The binder, an antibody Fv, covered a patch of β-strands and an adjoining loop on a YabP/YqfC family sporulation protein from unclassified Oscillospiraceae. Tyrosines and aliphatic side chains made the strands largely hydrophobic, while the loop was more polar.

Target sequence: MKHKISDSLRLPSDLTRGDMLVSVTGRHEIFVENYKGIIEYTDCRIMLSGKSGSVLLLGKGLSVVYYTGDEMKVEGTLDNICFLE

Starting design: VH: QVQLVQSGAEVKKPGSSVKVSCKASGGTFSNYGVSWVRQAPGQGLEWMGGIITIFGIPNYAQKFQGRVTITADESTSTAYMELSSLRSEDTAVYYCARTLDLYHINVFDVWGKGTTVTVSS VL: QSVLTQPPSVSAAPGQKVTISCSGSSSYDGDNGVSWYQQLPGTAPKLLIYDDDERPSGIPDRFSGSKSGTSATLGITGLQTGDEADYYCGTQGDDPNDILVFGGGTKLTVL

Backbone model:
């Protein structure tokens, strides 16, 4: 397998440190980086905690299909992304 | 309060597989992760992989990709770990452990007593 | 592979203080909390510290944790003979699939 794009593009650590990164492809694939924990998980609501806040994914048919210690891939149809405290 | 009850000791031949179970008694795996950690005689702890039950999918340590299978049955509150293609160096005590919560998926506060697996010809 | 280096052994007299180091943790991430586990002879590991310095309920305050730079430290004061055990640090590994990697362990002897 090739390296992840974030590993290849090595951003300065100060710019990416602690912040969750959310990448969306065609509203059907959502990559989340730097999550710390899972607050809520349903097929229409996935809420993740990070170091300084939370991210809520709202949609339909949402499920985690891959995860590591700080990254996950969600598939389904994404309707909204909410950034919360 | 919650106890993780593991299946009994196993003696296996090289090339075979072993499946170890871990049942939550007095509690549940719902909203938790379950992981497997092994310890060869006189050696340190080695994380093998785990499963976050609400995702229904496992994650495996890179070293064990392709040899380990971790599953959970929420109806019986039981997790399983199967290690294939056994070798003598797989002789170890295999622990299951439950995460502290889903905010700390790599922190384990409840542990089973361990299952000794011996691989010998 | 281990990304965490611990001294293989430490010793101190009863009543004294000891520290156990764990080097190589990813300090610049800030998000990779370090945990500590005690393993008494013949028993399963027991969580002592998580998130660098948090004690779970039931762990006495003579156990403490800290992290500075790339190094984490477990402190134990008022040493008792019952503290003789192996101590392991743990954190996220370098490979993304290695959600947890343990240090090599430190054997504490109370003399």
């Amino acid at each position: 397998m090739k390296h992840k794009i974030s590993d290849s593009l090595r951003l300065p650590s100060d710019l990416t440190r602690g912040d969750m990164l959310v990448s969306v492809t065609g509203r059907h694939e959502i990559f989340v980086e730097n999550y710390k924990g899972i607050i809520e998980y349903t097929d229409c609501r996935i809420m993740l905690s990070g170091k300084s806040g939370s991210v809520l994914l709202l949609g339909k048919g949402l499920s985690v299909v891959y995860y590591t210690g700080d990254e996950m891939k969600v598939e389904g149809t994404l309707d909204n992304i909410c950034f919360l405290e | 309060q919650v106890q993780l009850v593991q299946s009994g000791a196993e003696v296996k031949k090289p090339g075979s597989s072993v499946k170890v179970s871990c049942k939550a008694s007095g509690g549940t795996f719902s909203n938790y992760g379950v992981s497997w950690v092994r310890q060869a005689p006189g050696q340190g702890l080695e994380w093998m992989g785990g499963i976050i039950t609400i995702f229904g999918i496992p994650n495996y340590a890179q070293k064990f990709q392709g040899r380990v299978t971790i599953t959970a049955d929420e109806s019986t509150s039981t997790a399983y770990m199967e290690l294939s293609s056994l070798r003598s160096e797989d002789t170890a005590v295999y622990y299951c452990a439950r995460t502290l919560d889903l905010y700390h998926i790599n922190v384990f506060d409840v542990w089973g007593k361990g299952t000794t697996v011996t691989v010998s010809s | 592979q281990s990304v965490l280096t611990q001294p293989p052994s430490v010793s101190a007299a009863p009543g004294q203080k000891v520290t156990i180091s764990c080097s190589g943790s990813s300090s610049y991430d800030g998000d990779n909390g370090v945990s500590w586990y005690q393993q008494l002879p013949g028993t399963a590991p027991k969580l002592l510290i998580y998130d660098d310095d948090e004690r779970p309920s039931g762990i006495p305050d003579r156990f403490s944790g800290s992290k500075s730079g790339t190094s984490a430290t477990l402190g134990i004061t008022g040493l008792q003979t019952g503290d003789e055990a192996d101590y392991y640090c743990g954190t996220q590994g370098d490979d993304p699939n290695d959600i947890l990697v343990f240090g090599g362990g430190t054997k504490l002897t109370v003399l």

Binder residues are marked VH or VL and numbered sequentially along each chain; unmarked residues belong to the target. All structures and changes in binding described here were predicted, not measured.

At the start, Y67 was surrounded by VH I52, VH I57 and VH N59 of CDR-H2. VH F55 lay against I38, Y41, V64, Y67 and M72, and VH I54 against Y41. In CDR-H3, VH L102 met I38, while CDR-L3 reached Y67, T68 and G69.

## Trial 1: VH L102M

VH L102, which rested on I38 and shared a backbone hydrogen bond with it, became methionine. Predicted affinity was about the same, and leucine stayed. Methionine kept both contacts, suggesting that a flexible hydrophobic side chain of similar size could serve equally.

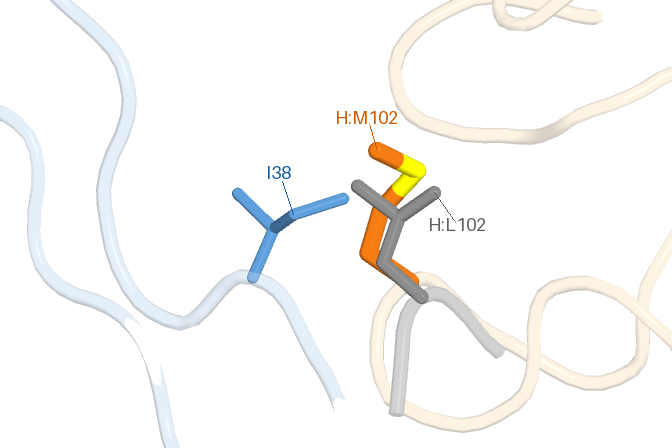
VH L102M beside I38, with the old side chain gray, the new one orange and target residues blue. Dashes in these pictures mark polar contacts in a single prediction; only those that persist from model to model count as bonds in the text.

## Trial 2: VL I99N

Asparagine replaced VL I99, which lay against Y67, T68 and G69. The predicted effect was positive, and this became the working design. VL N99 retained T68 and G69 but left Y67. VH I105 reached G69, VL Q92 reached G69 and D70, and VL P96 left T68. The benefit may have come from this resettling around the target loop.

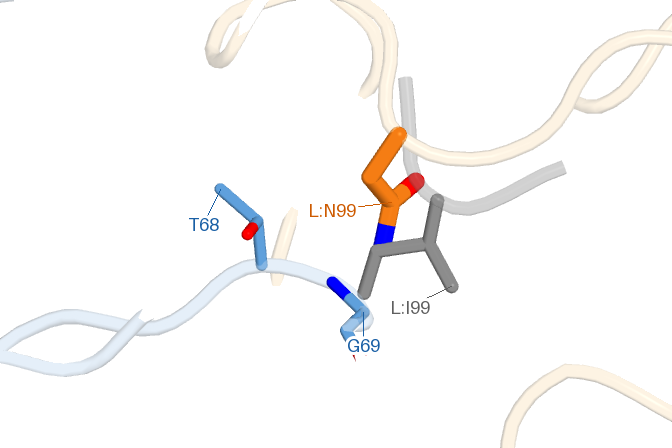
VL I99N with T68 and G69, the old binder overlaid on the new pose.

## Trial 3: VH N59Q, VL Q92M, VL D95N

Before these substitutions, VH N59 touched Y67, VL Q92 touched G69 and D70 and hydrogen-bonded to the G69 backbone, and VL D95 had no stable contact. By the model, the variant was less likely to bind, and it was dropped. VH Q59 gained a hydrogen bond to the Y67 backbone, VL N95 stayed unengaged, and VH I57 lost V64. VL M92 kept the packing but lacked the amide for the G69 bond, one possible cause among several.

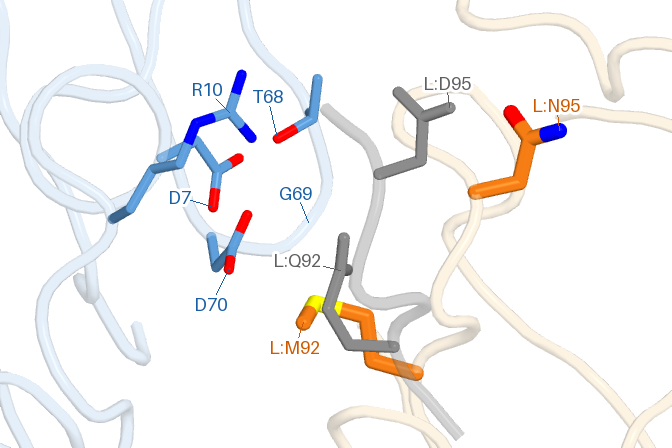
VL Q92M and VL D95N with D7, R10, T68, G69 and D70.

## Trial 4: VL P96T

VL P96, by now resting on K4, was changed to threonine. The predicted effect was neutral, leaving the working design as it was. Threonine only grazed M1, so the K4 contact had probably contributed little.

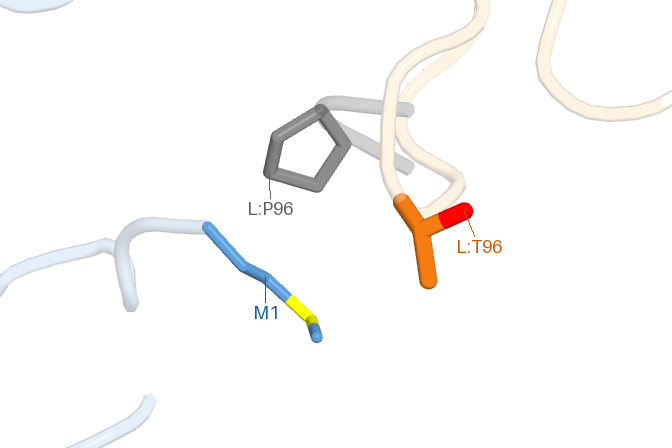
VL P96T with M1, the old binder overlaid on the new pose.

## Trial 5: VL D29G, VL D94V

Two aspartates were replaced: VL D29, hydrogen-bonded to S13, and VL D94, which had no consistent partner. Predicted affinity hardly moved, and neither substitution was kept. Glycine lost the bond, while valine brushed K4, D7 and D70. These contacts were probably minor, although opposing effects could have cancelled.

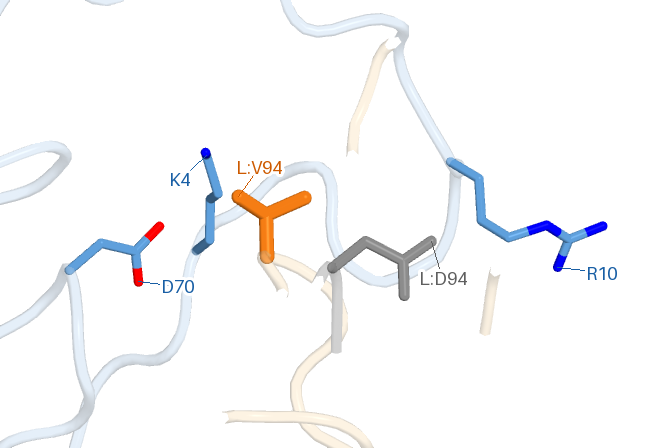
VL D94V with K4, R10 and D70.

## Trial 6: VH P58Y

Tyrosine replaced VH P58, which only grazed Y67. The variant was far less likely to bind, by the model, and was discarded. It could not be placed reliably on the target, so its contacts were unknown. Proline restricts the backbone and may have held its neighbours, VH I57 and VH N59, in position against Y67.

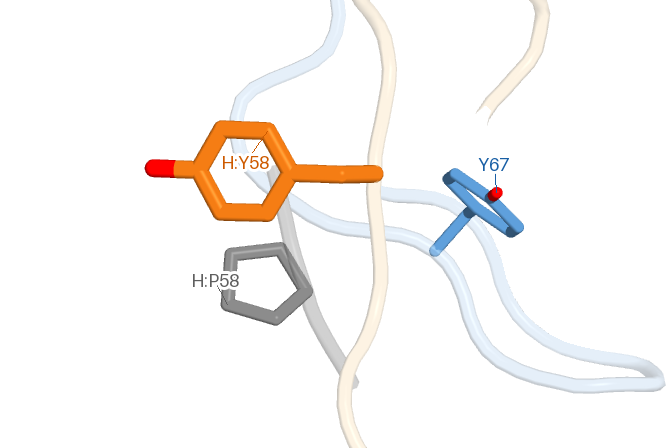
VH P58Y beside Y67.

## Trial 7: VL P96T, VL D98N

The threonine substitution at VL P96, which touched K4, was paired with asparagine at VL D98, which had no lasting contact. Predicted affinity was higher, and both entered the working design. VL T96 made no stable contact, but VL N98 settled against T68. Since VL P96T alone had been neutral, the gain pointed to VL D98N, alone or in combination. A neutral amide may approach this loop more easily than a carboxylate, given the acidic D70 and E71.

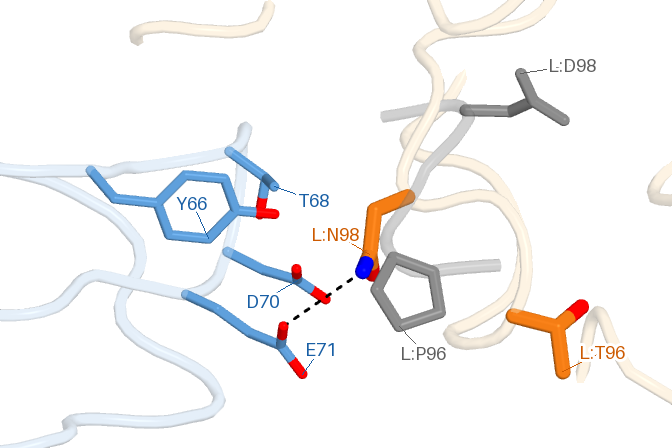
VL P96T and VL D98N with Y66, T68, D70 and E71, the old binder overlaid on the new pose.

## Trial 8: VH I52L, VH I57V, VL D95N

Both isoleucines replaced here lay against Y67 and made backbone hydrogen bonds to it. VH I57 also covered V64 and V65, whereas VL D95 was unengaged. The predicted effect was strongly negative, and the set was rejected. VH L52 kept its contacts and VL N95 gained none, but VH V57 lost both valines and its hydrogen bond. Shortening that side chain plausibly loosened the hold on the strand, though it was not tested alone.

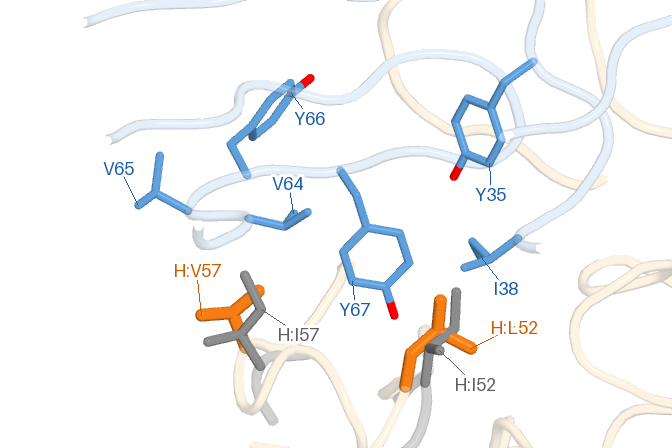
VH I57V and VH I52L with Y35, I38 and V64 to Y67.

## Trial 9: VH L102F

Phenylalanine took the place of VH L102, the partner of I38. Predicted affinity was much lower, so leucine remained. Both I38 contacts survived and VH I52 also reached I38, but VH I105 left G69 and VL D94 came near the like-charged D70. Since methionine had been tolerated, the rigid, bulkier ring may have shifted the binder into a poorer fit.

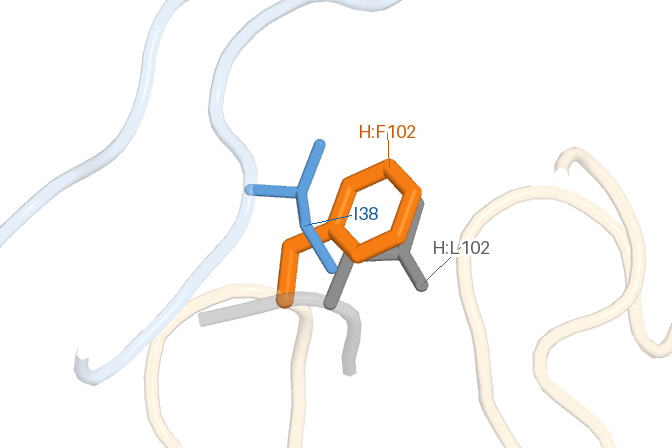
VH L102F beside I38.

## Trial 10: VH I51Y, VH P58E, VH L102W

These substitutions removed VH I51 and VH P58, both in faint contact with Y67, and VH L102, which held I38. By the model, binding became far less likely, and none was retained. No dependable pose emerged. The result echoed the earlier costs of losing VH P58 and of an aromatic ring at VH 102, but could not be assigned to one substitution.

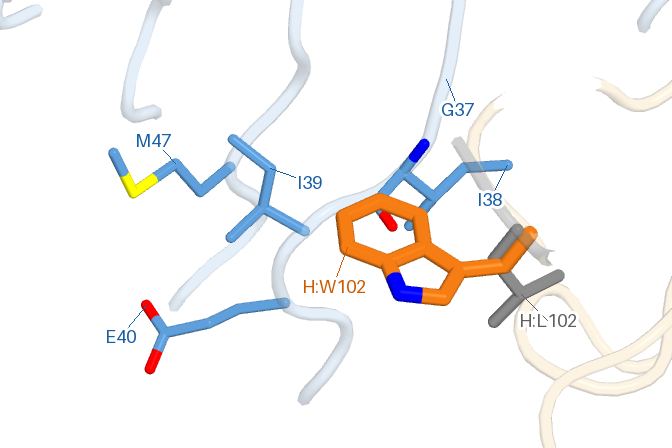
VH L102W with G37 to E40 and M47, the variant overlaid on the earlier design's pose.

## Trial 11: VH I52L, VH N59S, VH L102P

Here the substitutions fell on two partners of Y67, VH I52 and VH N59, and on VH L102 beside I38. Predicted affinity fell sharply, and the working design stood. VH L52 and VH S59 preserved the Y67 contacts, while VH P102 kept the backbone bond to I38 but lost the packing. VH I54 reached I38, and VH I105 traded G69 for a backbone bond with K36. Proline may have reshaped CDR-H3, although VH I52L, shared with trial 8, also remained suspect.

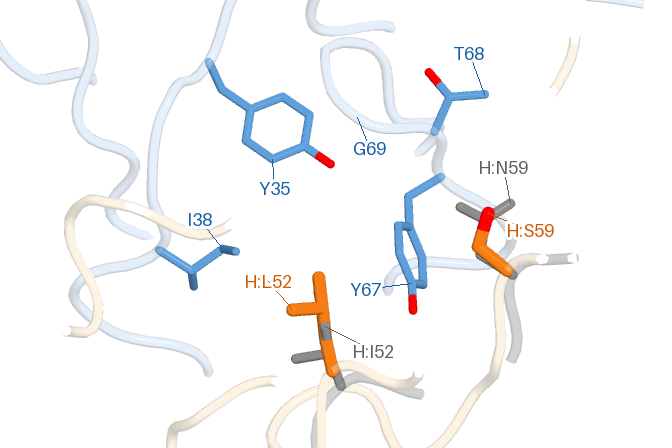
VH I52L and VH N59S with Y35, I38, Y67, T68 and G69.

## Trial 12: VH G50D, VH Y103L, VL N99I

Going into this trial, VH G50 skimmed Y67, VH Y103 rested on I39, and VL N99, now reverted to isoleucine, no longer had a stable contact. The variant was more likely to bind, by the model, and became the working design. VH D50 pressed against Y67 and hydrogen-bonded to it, VH L103 kept I39, and VL I99 lightly touched Y67 to G69. VL N97 gained T68, while VH I105 lost G69. Giving Y67 a polar partner where glycine had left room was a plausible reason, but was not isolated.

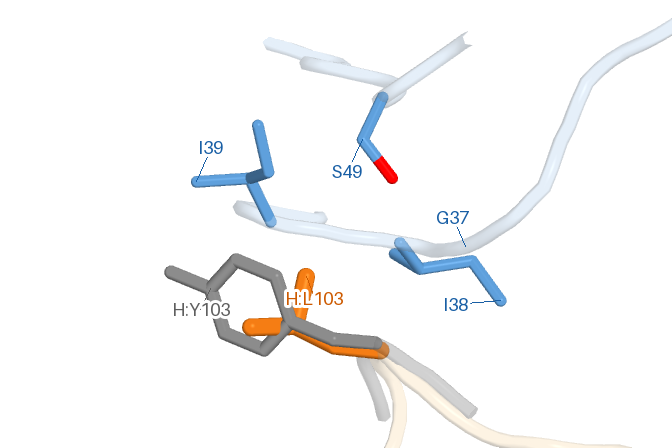
VH Y103L with G37, I38, I39 and S49.

## Trial 13: VL N97Y

VL N97, which sat against T68, became tyrosine. The predicted effect was negative, and asparagine was retained. The ring scarcely met T68, and although VL I99 closed on T68 and G69, VH D50 lost its packing with Y67. Tyrosine was perhaps too large to sit where asparagine had.

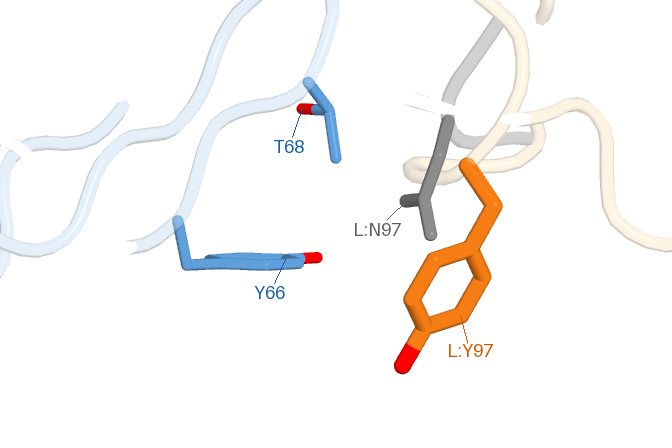
VL N97Y with Y66 and T68.

## Trial 14: VH I57T

Threonine replaced VH I57, which spanned V64, V65 and Y67 and made a backbone hydrogen bond to Y67. Predicted affinity was lower, and the substitution was dropped. Only packing on Y67 remained, as with valine earlier. Both shorter side chains apparently lacked the hydrophobic reach to cover this strand.

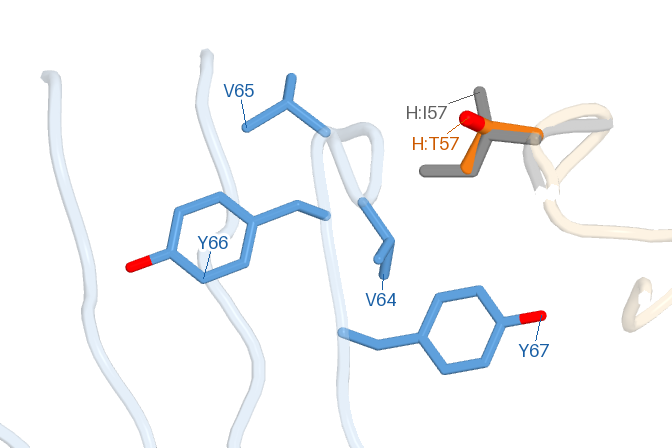
VH I57T with V64 to Y67.

## Trial 15: VL D31S

VL D31, in a salt bridge with K51, was changed to serine. The variant was about as likely to bind, by the model, and was not adopted. Serine lost the bridge and just brushed K36, while T68 gained a backbone hydrogen bond from VL T96 and lost VL N97. The bridge may have been worth little, as is common near solvent, or the new bond may have compensated.

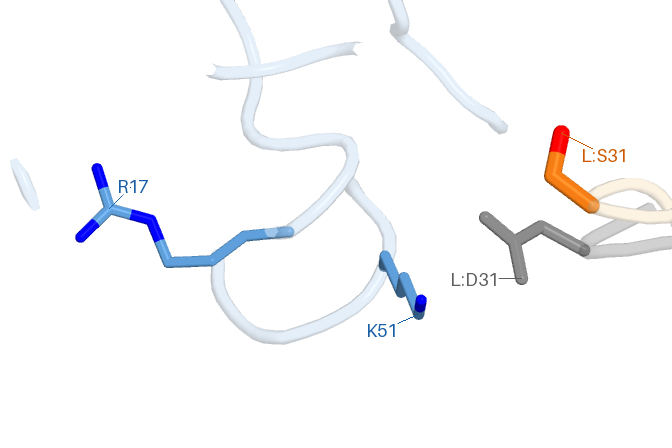
VL D31S with R17 and K51.

## Trial 16: VH I57L, VH N59I, VH L103R

Of the residues substituted, VH I57 covered V64, V65 and Y67, VH N59 touched Y67, and VH L103 touched I39. The predicted effect was large and negative, and all three were discarded. Those contacts persisted, VH I59 added T68, and VH I105 regained G69, but VH D50 lost both its hydrogen bond and its packing with Y67. That loss, or a charge placed beside hydrophobic I39, could have been responsible.

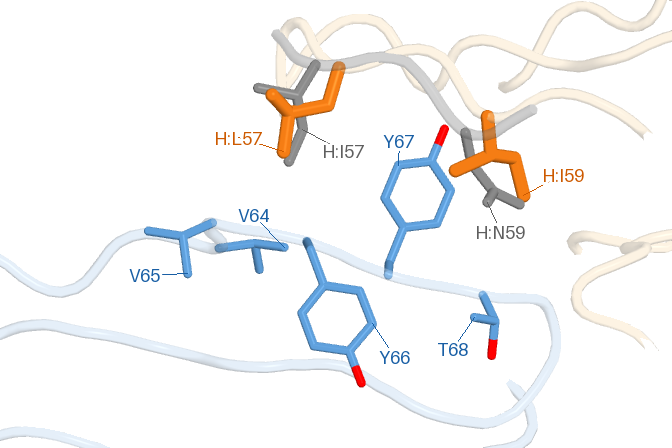
VH I57L and VH N59I with V64 to T68.

## What the predictions favored

The best design came from trial 12 and had much higher predicted affinity than the start, with a confidently modelled interface. It carried VH G50D, VH Y103L, VL P96T and VL D98N, with VL 99 back at isoleucine.

Final design: VH: QVQLVQSGAEVKKPGSSVKVSCKASGGTFSNYGVSWVRQAPGQGLEWMGDIITIFGIPNYAQKFQGRVTITADESTSTAYMELSSLRSEDTAVYYCARTLDLLHINVFDVWGKGTTVTVSS VL: QSVLTQPPSVSAAPGQKVTISCSGSSSYDGDNGVSWYQQLPGTAPKLLIYDDDERPSGIPDRFSGSKSGTSATLGITGLQTGDEADYYCGTQGDDTNNILVFGGGTKLTVL

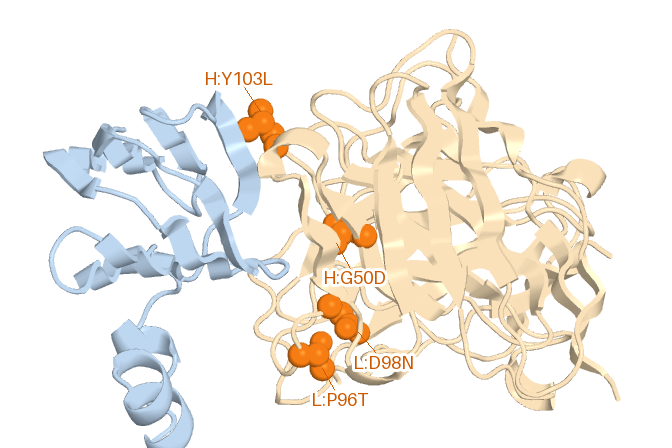
The final complex, with the target pale blue, the binder pale orange and side chains that differ from the start as orange spheres.

The predictions favored a binder that enclosed Y67 with CDR-H2: a hydrogen-bonding aspartate at VH 50, isoleucines at VH 52 and VH 57, and asparagine at VH 59, apparently braced by VH P58. VH 57 needed enough hydrophobic length to reach V64 and V65. VH I54 and the aromatic VH F55 covered the neighbouring hydrophobic patch, though neither was varied.

Against I38, the model preferred leucine or methionine at VH 102, and it accepted leucine or tyrosine at VH 103 against I39. Around T68 and G69, it favored designs with neutral amides at VL 92, VL 97 and VL 98. Preferences drawn from combined substitutions remained tentative, and the CDR-L1 contacts with S13 and K51 appeared dispensable.

The predictions argued against replacing VH P58, shortening VH I57, or putting aromatic rings at VH 102 or VL 97. Keeping a residue's own contacts was not always enough, since predicted affinity sometimes fell while those survived and others shifted.